Designing a minibinder for a helix-turn-helix protein

The target is a helix-turn-helix type 11 domain-containing protein from Bacteroidaceae.

Target sequence: MTTLSVISYIERINRVYRLIRMERTGSLDELASLLRVSRRTINNYLEELRLMGAEIRFSRRRNTYYFGNNFVLHATVEARIDADVLDKPHEKEDDIYNYNKH

Starting binder: DEKDSYLIVNLGGKIYRIKAKDLDEELDDYLKKISGGKKLTLLELLEALKIVIVNYIIENYIKDEEEAEEFEEDLEKNGTYTFTITLVKEQ

Backbone model:
Amino acid sequence: MTTLSVISYIERINRVYRLIRMERTGSLDELASLLRVSRRTINNYLEELRLMGAEIRFSRRRNTYYFGNNFVLHATVEARIDADVLDKPHEKEDDIYNYNKH
Amino acid sequence: DEKDSYLIVNLGGKIYRIKAKDLDEELDDYLKKISGGKKLTLLELLEALKIVIVNYIIENYIKDEEEAEEFEEDLEKNGTYTFTITLVKEQ
Repeated sequence: MTTLSVISYIERINRVYRLIRMERTGSLDELASLLRVSRRTINNYLEELRLMGAEIRFSRRRNTYYFGNNFVLHATVEARIDADVLDKPHEKEDDIYNYNKH
Repeated sequence: DEKDSYLIVNLGGKIYRIKAKDLDEELDDYLKKISGGKKLTLLELLEALKIVIVNYIIENYIKDEEEAEEFEEDLEKNGTYTFTITLVKEQ
């Protein structure tokens, strides 16, 4: 297992955490499609969050997963472009993680 | 022409640049050691990554043994170091 594969795995789970926090996941199938992984993979990510103390519920009316408890993921991995390579910083990390499609 | 991925690690307010490949062998060895044939949790992966990075920093950036001990003590006291990992991609 390589360092990059471990970091990539953590980042994918972190992305799921953020989508649940924002209540913008969609159904299981929609979330799997969004992240281009299987339903089983999404369920594995949800289980990892549950093992860390998350209560994850699904709202049929709002069509989203959400946290049923006050859960905060304290394990942070930020992916950004090396600053010595670019003049274009991660000026809008919110823009990277929060695509705003109008 | 080098296509390396780098980690930019901010640990305790100091910034370290680490080639990702330089961590691979030690990380893989550590993960195999703690796995014992069981699936590793997210928390175990995060802790392993932190331990391997800290060891790398001590071996490669902190030459003085007293300074290394002070670094390790600071990490234990603070307990919740945040580190930022940046991937550098070449064209």

All structures and binding effects here are computed predictions, with no experimental measurements behind them.

Step 1 makes the binder substitutions L23V/T41E. Leu23 in helix 1 rests against target Thr3, and loop residue Thr41 grazes target Glu48. The variant is predicted to bind more weakly, so the start remains the working design. The binder shifts, with Val23 hardly reaching Thr3 and Glu41 only skimming target Glu48 and Leu51. Lost packing or repulsion between the glutamates could be responsible.

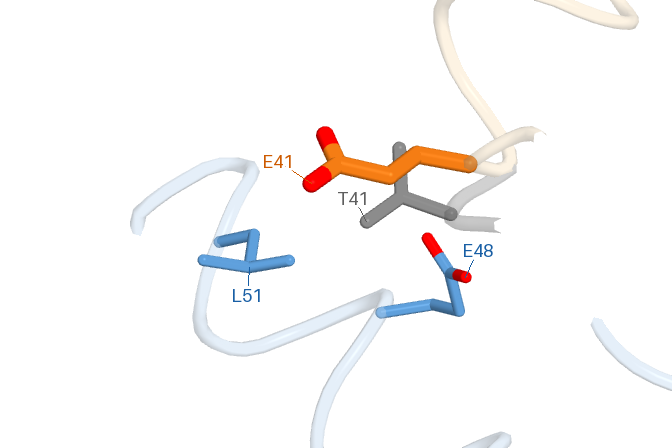
T41E beside target Glu48 and Leu51, with the old side chain gray, the new one orange and target residues blue. In every panel, a dashed line is a polar contact in that particular model; a bond that most other predictions lack is treated as absent in the text.

Step 2, T41W/L42N, changes Thr41 again along with Leu42 in helix 2, which contacts target Ile10, Ile13, Glu48 and Met52. Predicted binding is weaker, and the pair is dropped. In a shifted pose, Trp41 reaches target Leu51 and Met52, but Asn42 no longer packs against Glu48 or Met52. A small amide probably suits this largely hydrophobic patch poorly.

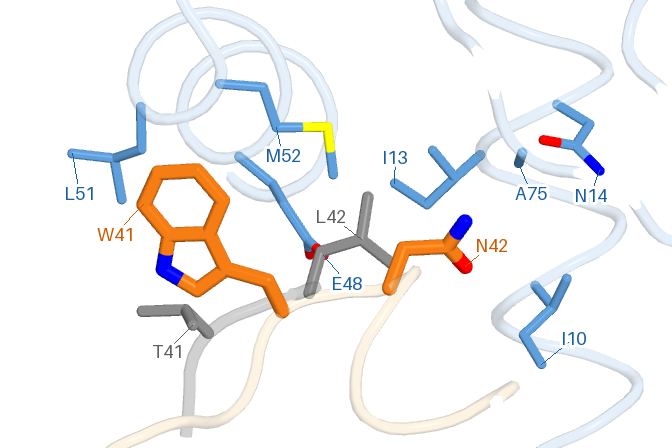
T41W/L42N among target Ile10, Ile13, Glu48, Leu51 and Met52.

Step 3 is I15T/L42Y. Binder Ile15 in strand 2 has no lasting target contact, while Leu42 occupies the patch just described. This variant is predicted to bind much more tightly and becomes the working design. Tyr42 keeps leucine's contacts, reaches target Leu73 and hydrogen-bonds to target Asn14. Binder Asp28 and Leu31 also engage target Tyr99. With Thr15 still off the interface, the larger ring and its hydroxyl are the likelier explanation, though neither substitution is tested alone.

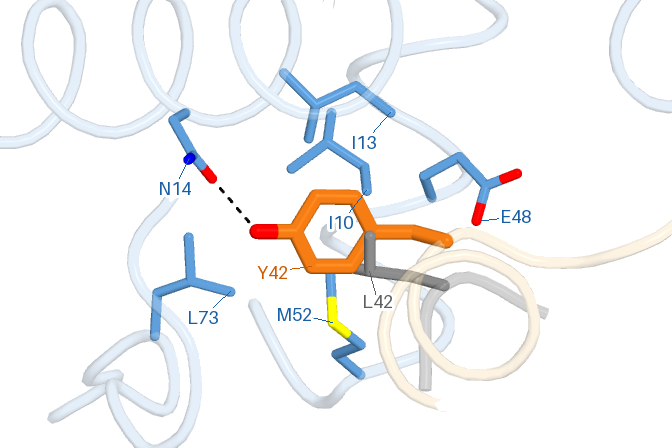
L42Y among target Ile10, Ile13, Asn14, Glu48, Met52 and Leu73, with the old binder laid onto the new pose.

Step 4, Y42T/L49K, replaces that tyrosine and Leu49, a helix 2 residue lying against target Ile7. Binding is predicted to be far weaker, and neither is kept. The variant cannot be placed reliably on the target, so its contacts are unknown. Removing the ring and putting a charge beside Ile7 could both be costly.

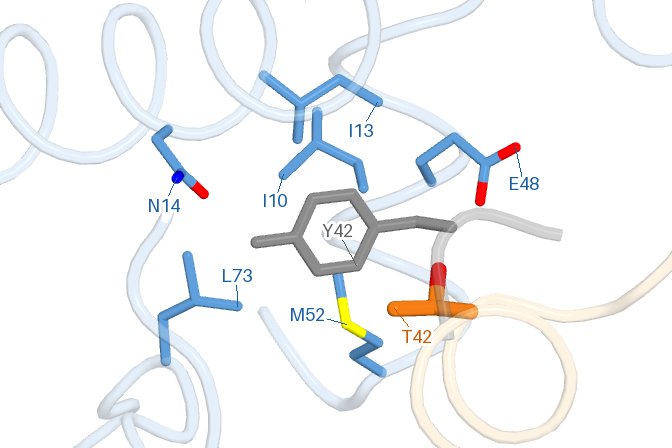
Y42T laid onto the earlier design's pose, near target Ile10, Ile13, Asn14 and Met52.

Step 5 tries T84S/K89L. Binder Thr84 in strand 3 brushes target Glu78, while loop residue Lys89 touches target Val85 and hydrogen-bonds to the backbone of target Asp84. Predicted binding is about the same, so the working design stands. Ser84 still brushes Glu78, and Leu89 leans on Asp84, perhaps exchanging one modest contact for another.

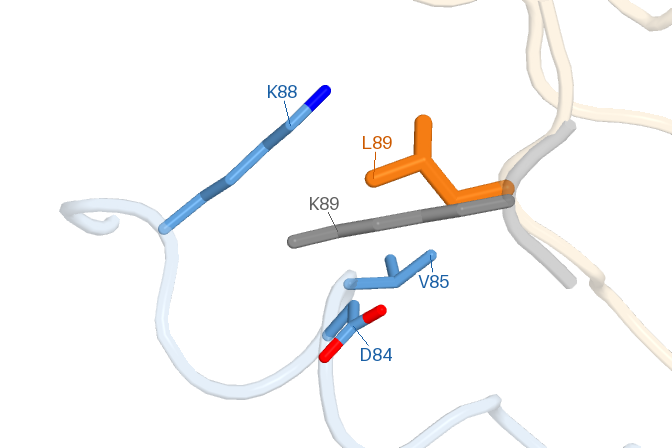
K89L near target Asp84, Val85 and Lys88.

Step 6 is E2I/F83M. Binder Glu2 lies in a loop off the interface, while Phe83 in strand 3 touches target Val77 and pairs with the backbone of target Thr76. The variant is predicted to bind about as tightly and is set aside. Met83 keeps both contacts and adds backbone bonding to target Glu78, suggesting that the pairing needs no aromatic ring here.

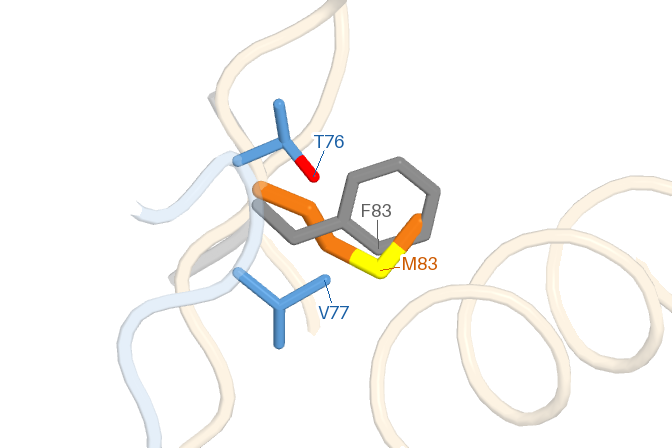
F83M beside target Thr76 and Val77.

Step 7, K14Y/K89I, changes Lys14 in strand 2, which has no steady target partner, and Lys89, next to target Asp84 and Val85. Predicted binding is essentially unchanged, and the working design stays. Tyr14 finds no partner and Ile89 retains only Val85, so the lysine's hydrogen bond seems dispensable.

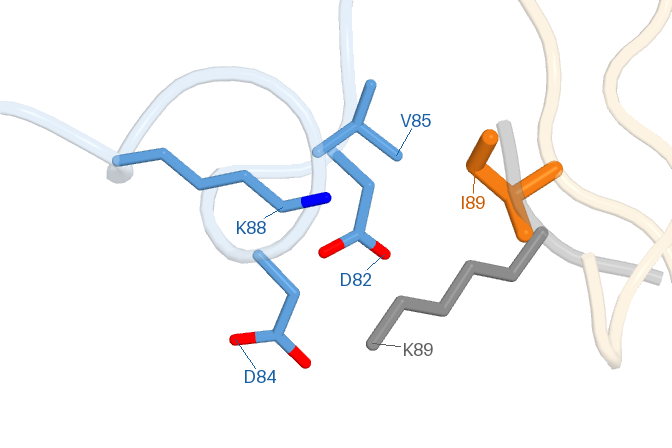
K89I near target Asp82, Asp84, Val85 and Lys88.

Step 8 is Y61I/K89L, pairing the same lysine with Tyr61, a helix 2 residue off the interface. The result is predicted to bind more tightly, and both substitutions enter the working design. Ile61 makes no steady contact, but Leu89 now meets target Leu4. Binder Ile85 gains backbone bonding to target Thr76, and binder Thr86 hydrogen-bonds to target Glu78. Strand 3 may be better seated, but K89L brought no gain in step 5, so leucine alone cannot take the credit.

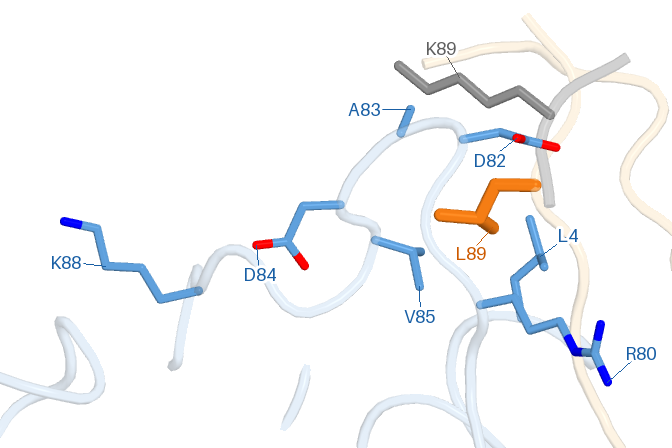
K89L with target Leu4, Arg80, Asp84 and Val85.

Step 9 tries Y81N/I85F. Binder Tyr81 is a loop residue without a target partner, and Ile85 lies against target Val77 while backbone-bonding to target Thr76 and Glu78. Modelled binding weakens, so the pair is discarded. Phe85 keeps those contacts and Asn81 makes none, though binder Thr86 loses its bond to Glu78. The contacts offer no clear explanation.

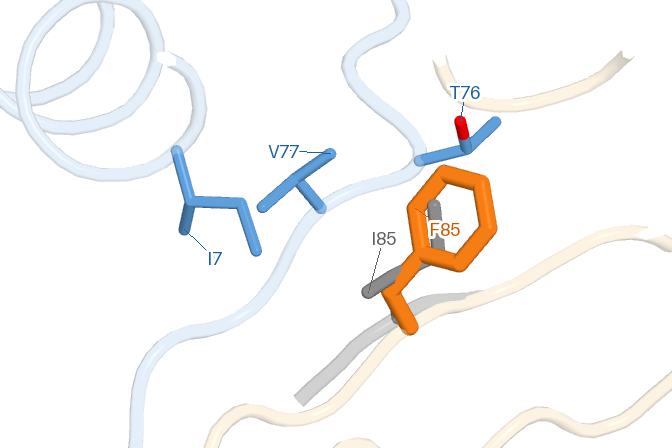
I85F beside target Ile7, Thr76 and Val77.

Step 10, D1S/D22N, removes charges from the binder's N-terminus and helix 1, where neither aspartate steadily touches the target. Predicted binding hardly moves, and neither is adopted. The new residues also stay off the interface, which probably explains the tolerance.

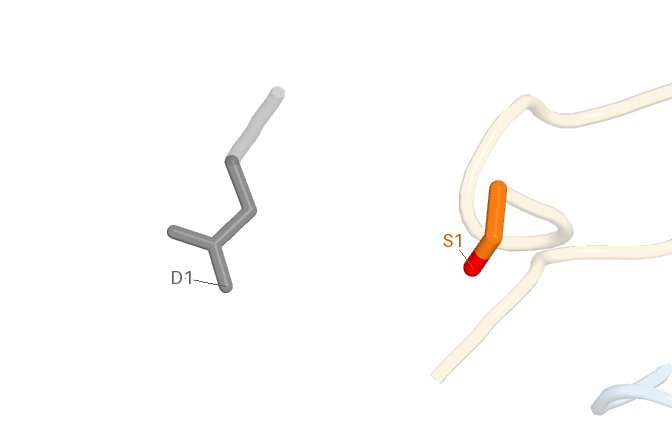
D1S with the old binder laid onto the new pose and no target residue close enough to draw.

Step 11 is S35D/L45Q. Ser35 in helix 1 touches target Tyr99, and Leu45 in helix 2 touches target Tyr9. This version is predicted to bind more weakly and is dropped. The pose moves and Asp35 loses Tyr99, while Gln45 still meets Tyr9. More polar side chains may be poorer partners for these rings.

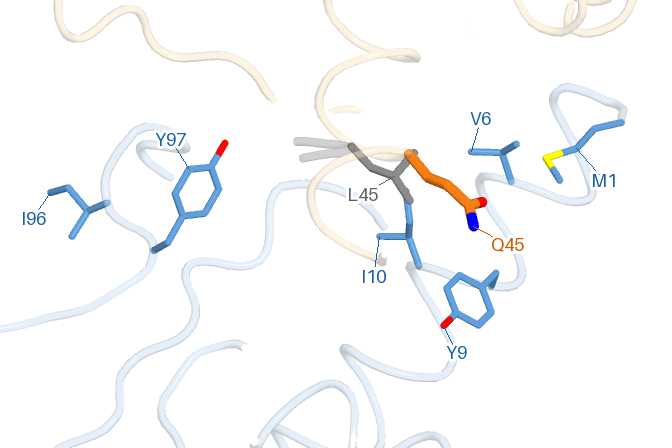
L45Q among target Val6, Tyr9, Ile10 and Tyr97.

Step 12 makes D24E/L46Y. Asp24 in helix 1 touches target Thr2 and hydrogen-bonds to both the backbone and side chain of target Thr3. Leu46 in helix 2 contacts target Ile10. Weaker binding is predicted, leaving the working design in place. Tyr46 adds contacts with target Ala75 and Val77, but Glu24 loses the bonds to Thr3. Its extra methylene likely misplaces the carboxylate, although the tyrosine's bulk may also contribute.

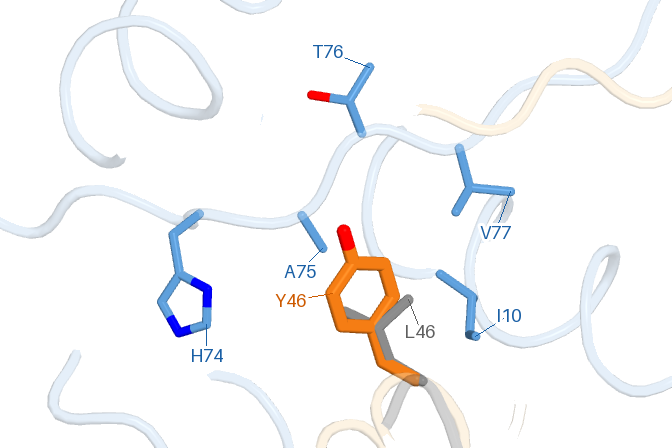
L46Y near target Ile10, Ala75 and Val77, with the old binder laid onto the new pose.

Step 13, Y42F/L89K, removes the hydroxyl that bonds to target Asn14 and the leucine that meets target Leu4. The variant is predicted to bind much more weakly and is rejected. Phe42 stays in the patch but loses target Asn14 and Leu73. Lys89 returns to target Asp84 and Val85, and the strand contacts gained in step 8 disappear. This fits an important role for the hydroxyl, but the two effects cannot be separated.

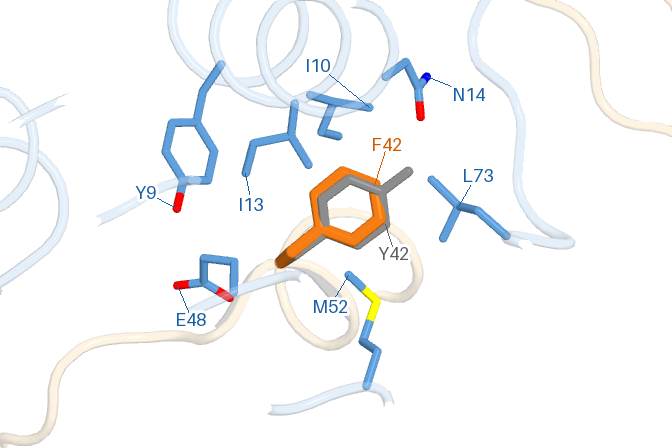
Y42F among target Ile10, Ile13, Asn14, Met52 and Leu73.

Step 14 is D24N/D28I, both in helix 1. Asp24 bonds to target Thr3, and Asp28 to target Tyr99 and the backbone of target Met1. Predicted binding is weaker, so both aspartates stay. Asn24 preserves its hydrogen bonds, whereas Ile28 merely rests against Met1 and Tyr99. The cost may come from those lost bonds or from removing negative charge near the target's N-terminus.

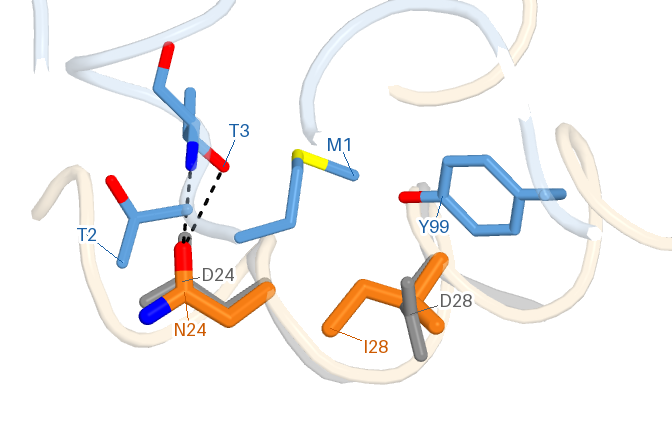
D24N/D28I with target Met1, Thr2, Thr3 and Tyr99.

Step 15 tries K32R/L87Y. Lys32 in helix 1 lies against target Tyr99. Leu87 in strand 3 nestles among target Leu4, Ile7 and Ala79 and pairs with the backbone of target Glu78 and Arg80. The design is expected to bind more weakly and is not kept. Arg32 holds its contact, but Tyr87 loses Leu4 and the backbone pairing, suggesting that the ring is too bulky for the strands to stay together.

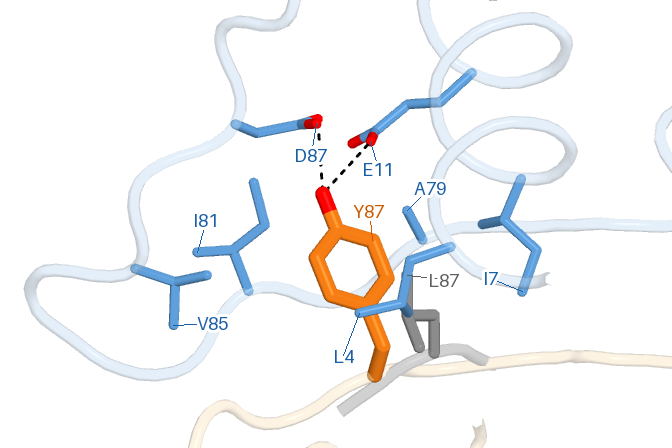
L87Y near target Leu4, Ile7 and Ala79.

Step 16 is A20T/K32Y. Ala20 in helix 1 touches target Thr3 and Leu4, its backbone bonding to Thr3, and Lys32 contacts target Tyr99. Computed binding stays level, and the working design is retained. Thr20 keeps Thr3 but loses Leu4, while Tyr32 still meets Tyr99. Binder Thr86 also lets go of target Glu78, so that contact appears not to be essential.

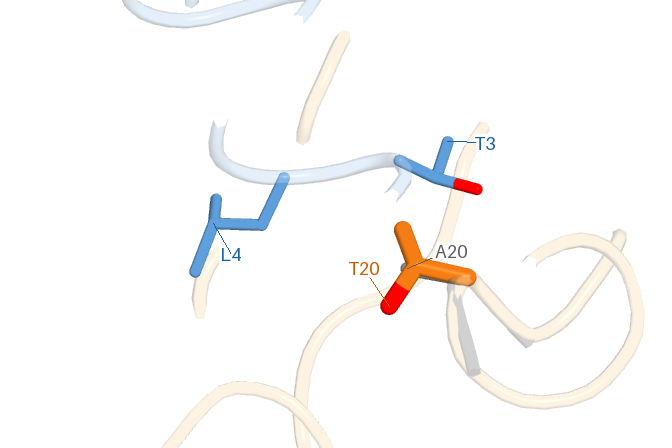
A20T beside target Thr3 and Leu4.

Step 17, L7V/G37A, changes Leu7 in strand 1, which contacts target Ile7, and loop residue Gly37, which grazes target Asn100. The pair is predicted to bind more weakly and is left behind. Val7 only skims target Thr3 and Ile7, and Ala37 has no steady contact. Valine may be too short, or alanine may strain the loop.

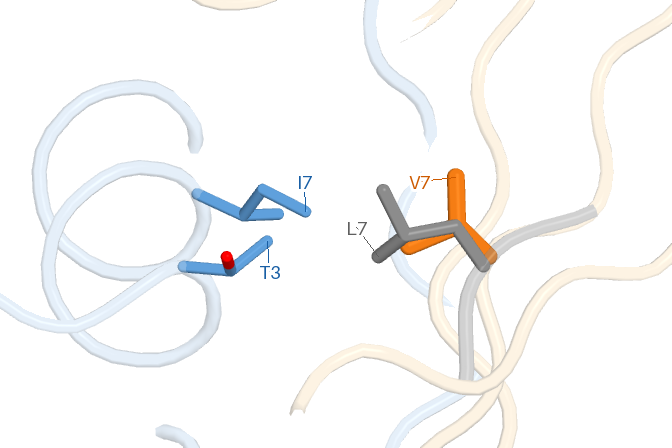
L7V beside target Thr3 and Ile7.

The best design overall comes from step 8. It carries I15T/L42Y/Y61I/K89L, has a confidently modelled interface and is predicted to bind much more tightly than the start.

Final binder: DEKDSYLIVNLGGKTYRIKAKDLDEELDDYLKKISGGKKLTYLELLEALKIVIVNYIIENIIKDEEEAEEFEEDLEKNGTYTFTITLVLEQ

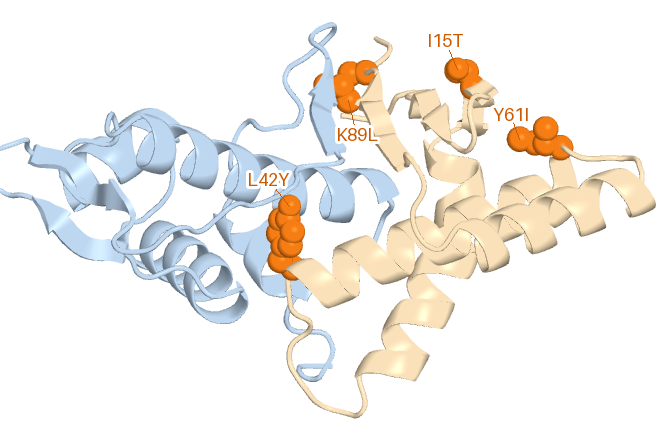
The final complex, with the target pale blue, the binder pale orange and side chains that differ from the start as orange spheres.

The predictions favor tyrosine at binder position 42, with its ring against target Ile10, Ile13, Met52 and Leu73 and its hydroxyl bonded to target Asn14. They also favor aspartates at binder positions 24 and 28, bonding to target Thr3, Met1 and Tyr99, and leucines at binder positions 7, 23, 45, 46 and 49 along the target's first helix. Strand 3 does best paired with the target backbone from Thr76 to Arg80, supported by the binder's aliphatic Ile85 and Leu87, with Leu89 favored when accompanied by Ile61.

Because substitutions came in pairs, these individual preferences are inferences. On that basis, the predictions argue against shortening the interface leucines or making them polar, disturbing the two aspartates, putting aromatic rings at binder positions 85 or 87, and giving up either the ring or the hydroxyl of binder Tyr42.